Improving a nanobody against a CBS-domain protein

The target is a putative transcriptional regulator with C-terminal CBS domains, from Nocardioidaceae.

Target sequence: MDTENLSSAAPVRVRDIMSPQPVTVRADAPLATVARLLARHAITAVPVVDDHGRVVGVLSEADVLRHDRMGDPAMAVMGTVVALVHPETELAELRRILGTTLVKSVPVVDAADHVVGMVSRSDVVRDLVGHEAGDGPAVEQ

Starting nanobody, numbered sequentially along the chain: QLQLVESGGGLVQAGGSMRLSCAASRNITKFAMGWHRQAPGKQRELVAKIIYDATYYADSVKGRFTISRDNTKNTVYLQMNSLKVEDTAVYYCAANTFFSEDPYWGQGTQVTVSS

The predicted pose of the binder on its target:
């Protein structure tokens, strides 16, 4: 995998840079619970899921700070999910989504919309810096 | 695009029940579906919404109203029990995709609760 994989035809996929098995919250979770989870895990956003683990929204630190009632359920407060990606999504497509939607993080879902990961602008920037600094031209998209 | 048509509204006595339906022109499985209402002189307010199996209800209707959907019939329902005069309003069906902030709206159906 390391130095022997010089193919430029194998582009970076979301699964290569995402945070797998992310912390999630249930749609009925109180905002106070969400705030505690964000702090405990040192994360800035968390996917909101239904009883089957399917994505229904995303809740961020900004959403928490904007809202006064900490007893309200996540579903009342959460932002609309404006983008979803899959593990197989190419990095180039993820960059387009992040660049055009102004979202900072995107849930990664399987074909049935179950949350399997989370990927952020920071993940993409970290990959771009590592790609330019450490990799040869043959692995660039 | 997507058309939504509400039905089932009408006149009902306080304490009664009513079921609203919202027929969609295409498959709604990946839509966030909701019911809003607008009483005379008031702003439109969210009553209930459903995304997959996750539901939300406004405090004023919690325990009395149930939102559900049948994706095979492209239909969303609002079961309204223990109706009160203050539930009198035009009820609107709404639909969002996960990729848009702008909902599709139905034309509304009048619900009138008499004492």
């Amino acid at each position: 995998m390391d130095t022997e994989n010089l193919s430029s035809a194998a582009p970076v996929r979301v699964r290569d840079i995402m945070s797998p098995q992310p912390v999630t919250v249930r749609a009925d979770a109180p905002l106070a619970t969400v705030a505690r989870l964000l702090a405990r895990h040192a994360i800035t956003a968390v996917p909101v899921v239904d009883d089957h683990g399917r994505v229904v929204g995303v809740l961020s630190e900004a959403d928490v700070l904007r809202h006064d009632r900490m007893g309200d359920p996540a579903m009342a407060v959460m932002g609309t999910v404006v983008a979803l990606v899959h593990p197989e999504t190419e990095l180039a497509e993820l960059r387009r989504i992040l660049g055009t939607t102004l979202v900072k993080s995107v849930p990664v879902v399987d074909a049935a919309d179950h949350v399997v990961g989370m990927v952020s602008r920071s993940d993409v920037v970290r990959d771009l810096v590592g790609h330019e600094a450490g990799d040869g031209p043959a692995v660039e998209q | 695009q997507l058309q939504l048509v509400e039905s089932g509204g009408g006149l009902v006595q306080a304490g009664g029940s009513m079921r609203l339906s919202c027929a969609a022109s295409r498959n709604i499985t990946k839509f966030a579906m909701g019911w809003h209402r607008q009483a005379p002189g008031k702003q439109r307010e969210l009553v209930a919404k459903i995304i997959y199996d996750a539901t939300y209800y406004a405090d004023s209707v919690k325990g009395r109203f149930t939102i559900s959907r049948d994706n095979t019939k492209n239909t969303v329902y609002l079961q309204m029990n223990s109706l009160k005069v203050e539930d009198t309003a035009v009820y609107y069906c709404a639909a969002n995709t996960f990729f848009s902030e702008d909902p599709y709206w139905g034309q509304g159906t009048q619900v009138t609760v008499s004492s």

All structures and binding outcomes here are computed, so experiments might tell a different story.

Problem: What happens when Y52R puts an arginine into the binder's CDR2?

Solution: The design is predicted to bind worse. The tyrosine rests against target R54 and D113 and hydrogen-bonds to D113, whereas the arginine variant has no reliable modelled placement. Arginine could pair with an aspartate, but losing the ring and bringing positive charge near target R54 probably cost more.

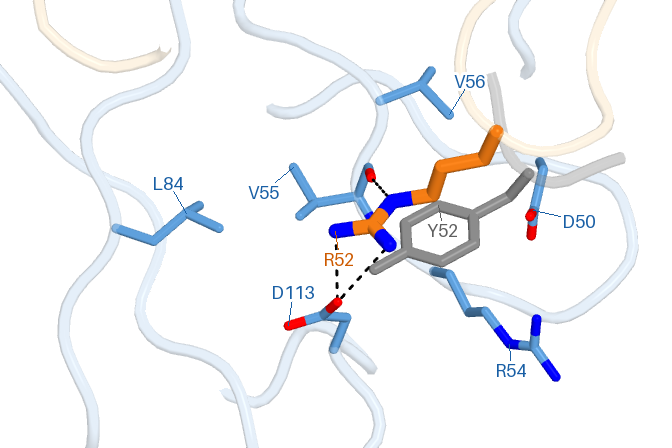
Y52R near target D50, R54 and D113, with the old side chain gray, the new one orange and target residues blue. Only one of the repeated predictions is pictured each time, with dashes for its possible hydrogen bonds; the description keeps to bonds found in a majority of the models.

Problem: How does the starting design respond to a larger side chain in CDR2, A54I?

Solution: It comes out behind in the prediction. Alanine's methyl group sits against target V56 and M75. With isoleucine the docking becomes uncertain, suggesting that this hydrophobic spot has little spare room.

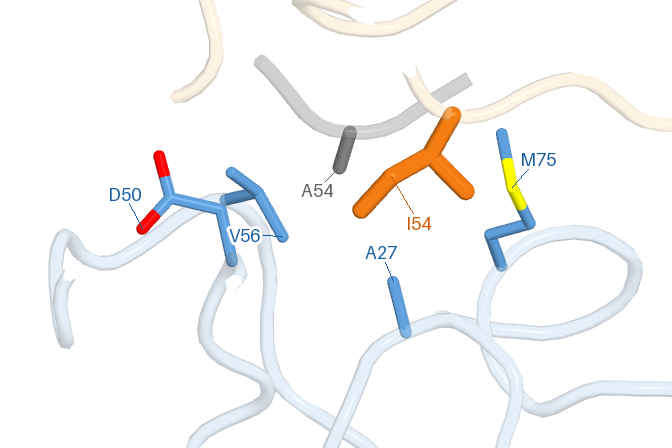
A54I beside target A27, D50, V56 and M75.

Problem: Does removing a methyl group in CDR3, with T97S, matter?

Solution: Predicted binding is about the same. Threonine only grazes target T80, and serine brushes T80 and V81, so neither seems to contribute much. The mutation is not kept.

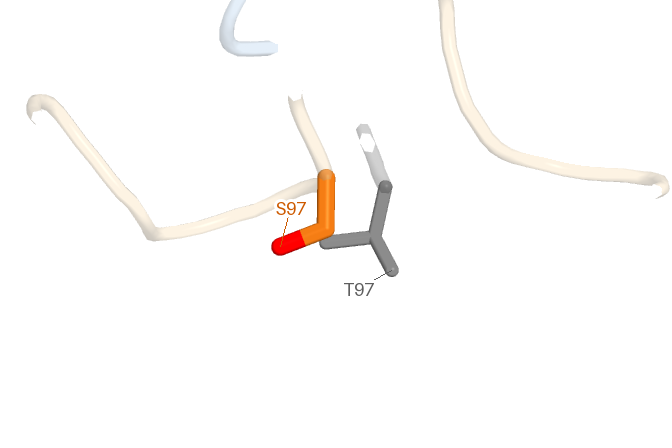
T97S, with no target residue near enough to be drawn.

Problem: What does Y52F, which removes the tyrosine's hydroxyl, do in CDR2?

Solution: The prediction is roughly level, and tyrosine stays. Phenylalanine still lies against target R54 and D113 but cannot form the hydrogen bond, while binder F98 gains contact with target L84. Taken with Y52R, this suggests that the ring matters more than its hydroxyl.

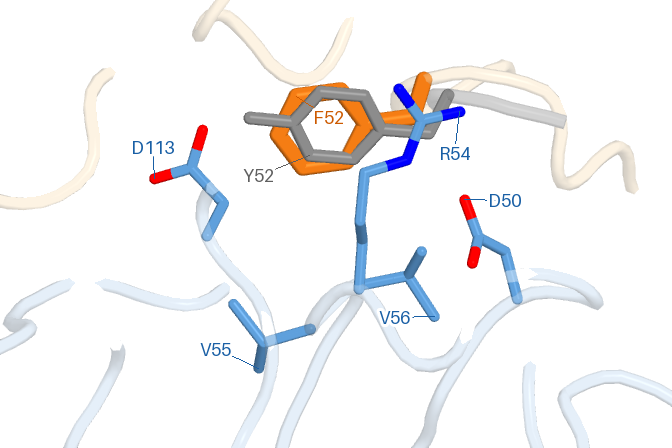
Y52F among target D50, R54, V55, V56 and D113.

Problem: I51L swaps a CDR2 residue for its isomer. What follows?

Solution: The leucine version is predicted to bind worse. Isoleucine nestles against target V56 and M75, and after the swap no dependable complex emerges. Size and hydrophobicity hardly change, so the fit probably depends on where the side chain branches.

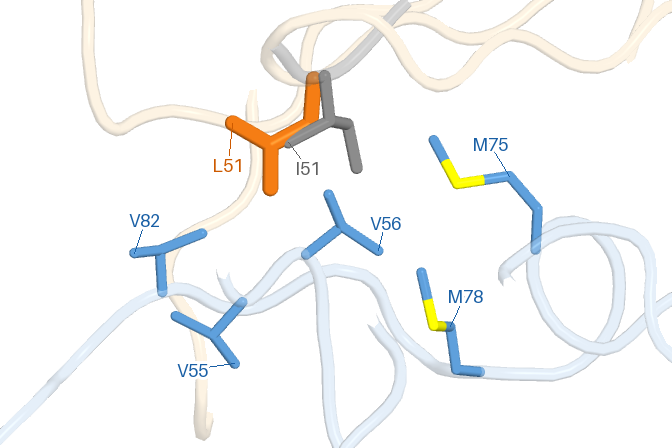
I51L with target V55, V56, M75, M78 and V82.

Problem: How does Y56R, farther along CDR2, fare?

Solution: It falls far behind in the prediction. The tyrosine covers target P73, M75 and A76, a nonpolar patch well suited to an aromatic ring. The variant cannot be placed with confidence, plausibly because that patch offers nothing to satisfy arginine's charge.

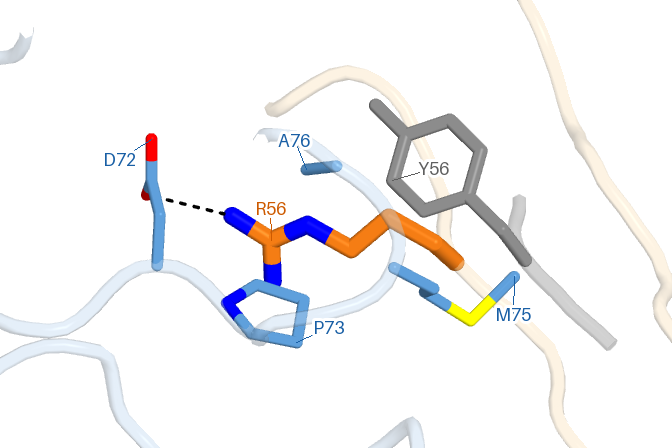
Y56R next to target D72, P73, M75 and A76.

Problem: What if I51W gives CDR2 a broad aromatic side chain?

Solution: This design is predicted to bind far worse. Isoleucine's fit against target V56 and M75 gives way to an uncertain arrangement. Tryptophan is probably too bulky for a site where even leucine's shape is disfavored. The starting design remains the running best.

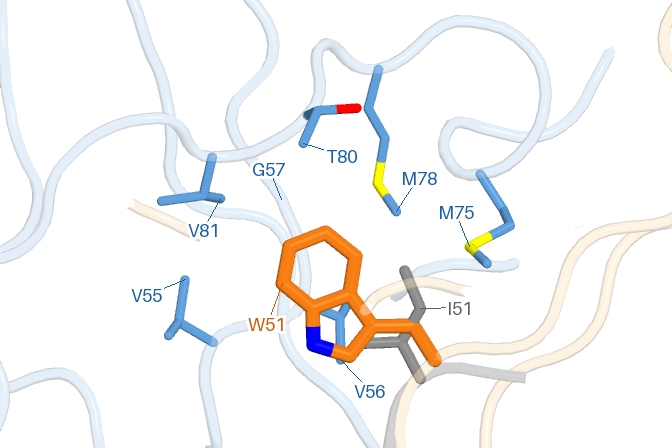
I51W amid target residues including V56, M75, M78 and V81.

Problem: F98L trades a CDR3 ring for an aliphatic side chain. Which way does it go?

Solution: The design is predicted to bind better and becomes the running best. Phenylalanine leans on target V81. Leucine keeps that contact and also reaches target V56, while its backbone hydrogen-bonds to the backbone of target V81. Nearby, binder F99 gains contact with target V81, and binder E101 with target T80. The smaller side chain seems to let the loop settle more closely.

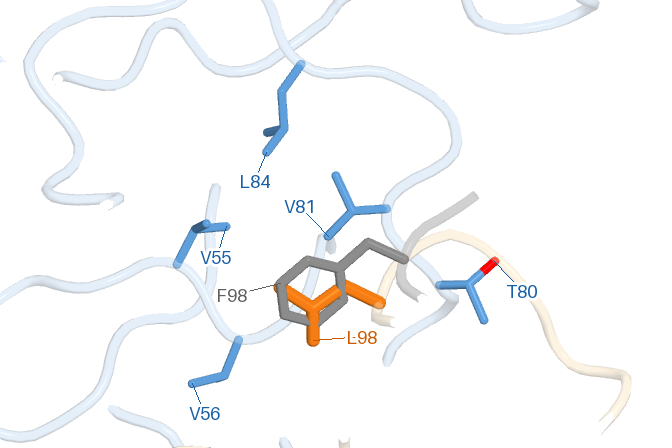
F98L alongside target V55, V56, T80, V81 and L84.

Problem: With F98L carried forward, what is the effect of D53T in CDR2?

Solution: This step comes out ahead in the prediction, so the running best now has both mutations. The aspartate forms a salt bridge with target R54 and hydrogen-bonds to target H52 and the backbone of target D51, but it also presses its negative charge against target D50 and D51. Threonine gives up the R54 and H52 interactions, keeps the bond to the D51 backbone, and hydrogen-bonds to D50 through both side chain and backbone. Binder A54 also gains contact with target V56, and binder F99 with target V82. Replacing repulsion with a neutral hydrogen-bond donor apparently outweighs the lost salt bridge.

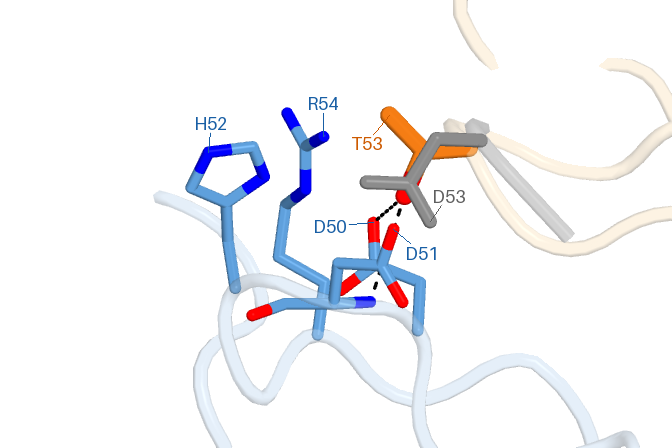
D53T facing target D50, D51, H52 and R54.

Problem: What comes of enlarging a CDR1 residue with A32Y?

Solution: Predicted binding is far worse than for the running best. Alanine has no consistent contact with the target. Tyrosine reaches target M78, but binder I51 loses target M75 and binder F99 loses target V82. The added bulk may wedge the existing interface apart.

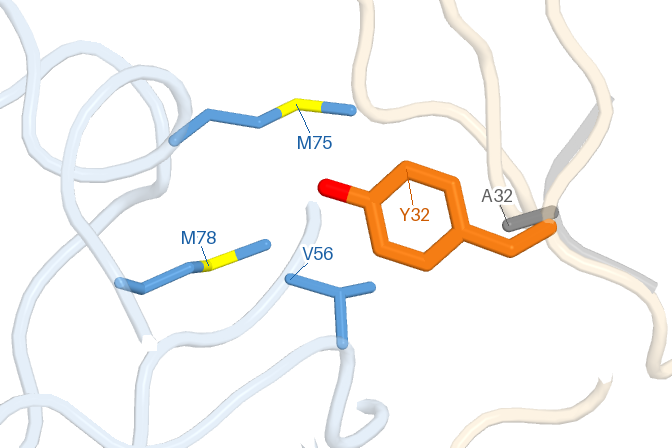
A32Y near target V56, M75 and M78.

Problem: How does K30N, also in CDR1, compare with the running best?

Solution: It comes out far behind in the prediction. Lysine makes a salt bridge with target D113, which the shorter, neutral asparagine scarcely reaches. Binder L98 also loses contact with target V56. Lysine's charge and length probably help anchor the binder here.

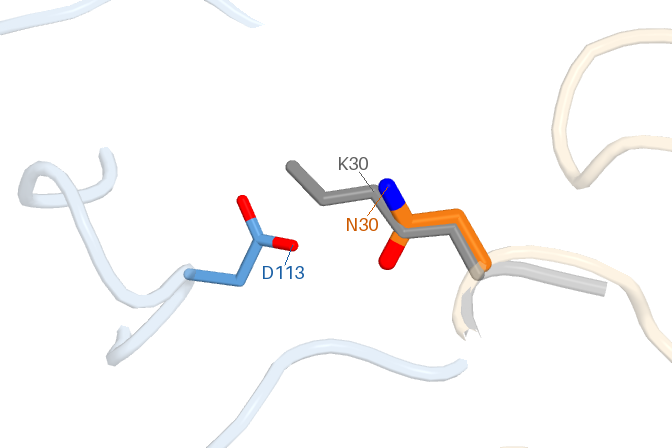
K30N and target D113.

Problem: What happens when F99M puts a flexible side chain into CDR3?

Solution: The prediction shows little change, and phenylalanine is retained. Its ring spans target V81, V82, A83 and L84. Methionine keeps these contacts apart from V82, while binder L98 loses its packing against target V81. The contacts alone do not explain the even result, though another sizeable hydrophobic residue appears acceptable here.

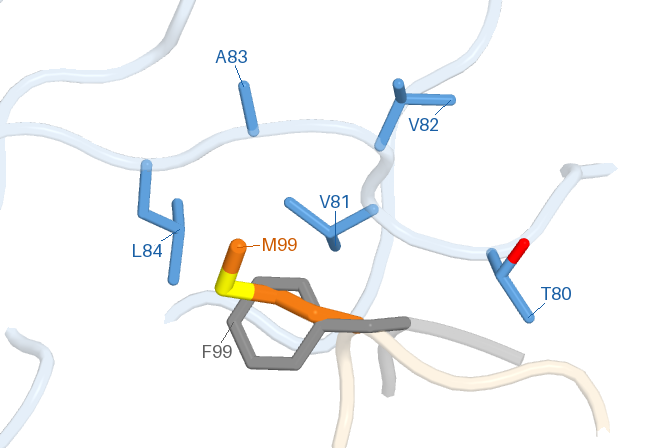
F99M along target T80, V81, V82, A83 and L84.

Problem: Where does L98Y in CDR3 leave the design?

Solution: It is predicted to bind far worse. Leucine fits against target V56 and V81 with a backbone hydrogen bond to the latter, while the tyrosine variant finds no convincing placement. Since phenylalanine also trails leucine, an aromatic ring here may hinder the loop's close approach.

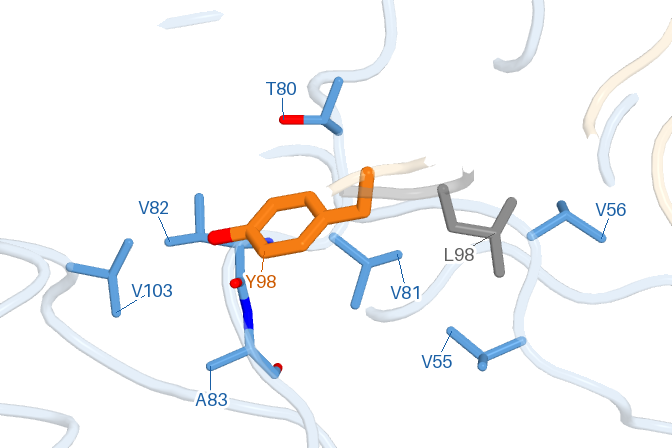
L98Y overlaid on the earlier design's pose, near target V56, T80, V81 and V82.

Problem: A54S adds a hydroxyl in CDR2. What is the result?

Solution: The variant lands far behind in the prediction. In the running best, alanine touches target D50, V56 and M75, and serine retains only M75. Binder T53 loses its hydrogen bonds to target D50, and binder Y52 its packing against target D113. Together with A54I, this points to a site for something both small and nonpolar.

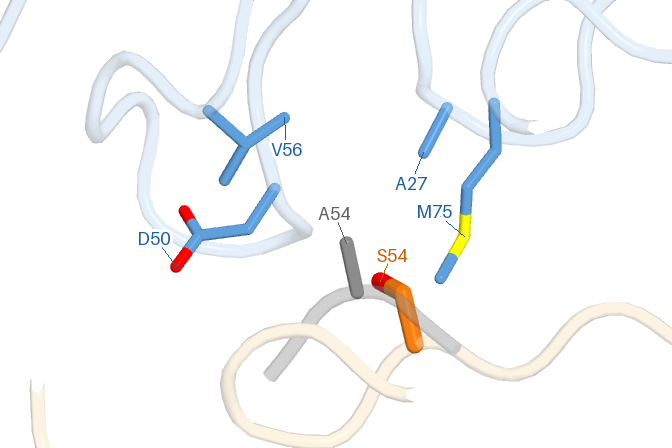
A54S beside target A27, D50, V56 and M75.

Problem: What does T53I do, exchanging one branched CDR2 residue for another?

Solution: Isoleucine is predicted to make binding far worse. Threonine hydrogen-bonds to target D50 and the backbone of target D51, whereas the variant's position on the target is unresolved. Isoleucine is larger and has no hydroxyl to offer this acidic loop, so merely removing the original negative charge seems insufficient.

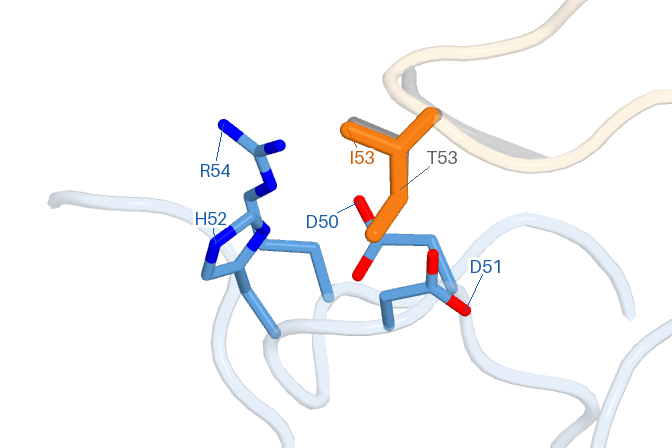
T53I overlaid on the earlier design's pose, with target D50, D51, H52 and R54.

The best design overall carries F98L and D53T. It is predicted to bind far better than the start, with moderate confidence in the modelled interface.

Final sequence: QLQLVESGGGLVQAGGSMRLSCAASRNITKFAMGWHRQAPGKQRELVAKIIYTATYYADSVKGRFTISRDNTKNTVYLQMNSLKVEDTAVYYCAANTLFSEDPYWGQGTQVTVSS

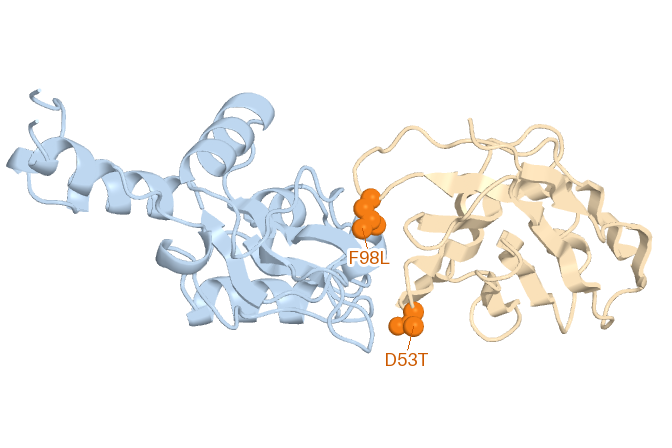
The whole final complex, with the target pale blue, the binder pale orange and the side chains changed by D53T and F98L as orange spheres.

What does this target want from a binder? The predictions favor closely fitted nonpolar side chains around target V56 and M75: isoleucine at binder position 51, alanine at 54, and tyrosine at 56 lying across target P73, M75 and A76. In CDR3 they favor leucine at 98, with its backbone bonded to target V81, and phenylalanine or methionine at 99 along the target stretch from V81 to L84.

At the target's acidic sites, they favor a small, neutral hydrogen-bond donor, threonine, at binder position 53 facing target D50 and D51, with lysine at binder position 30 and an aromatic ring at 52 meeting target D113. On the binder, they disfavor extra bulk at 32, 51 and 54, leucine at 51, rings at 98, arginine at 52 or 56, serine at 54, aspartate or isoleucine at 53, and loss of the salt bridge from 30.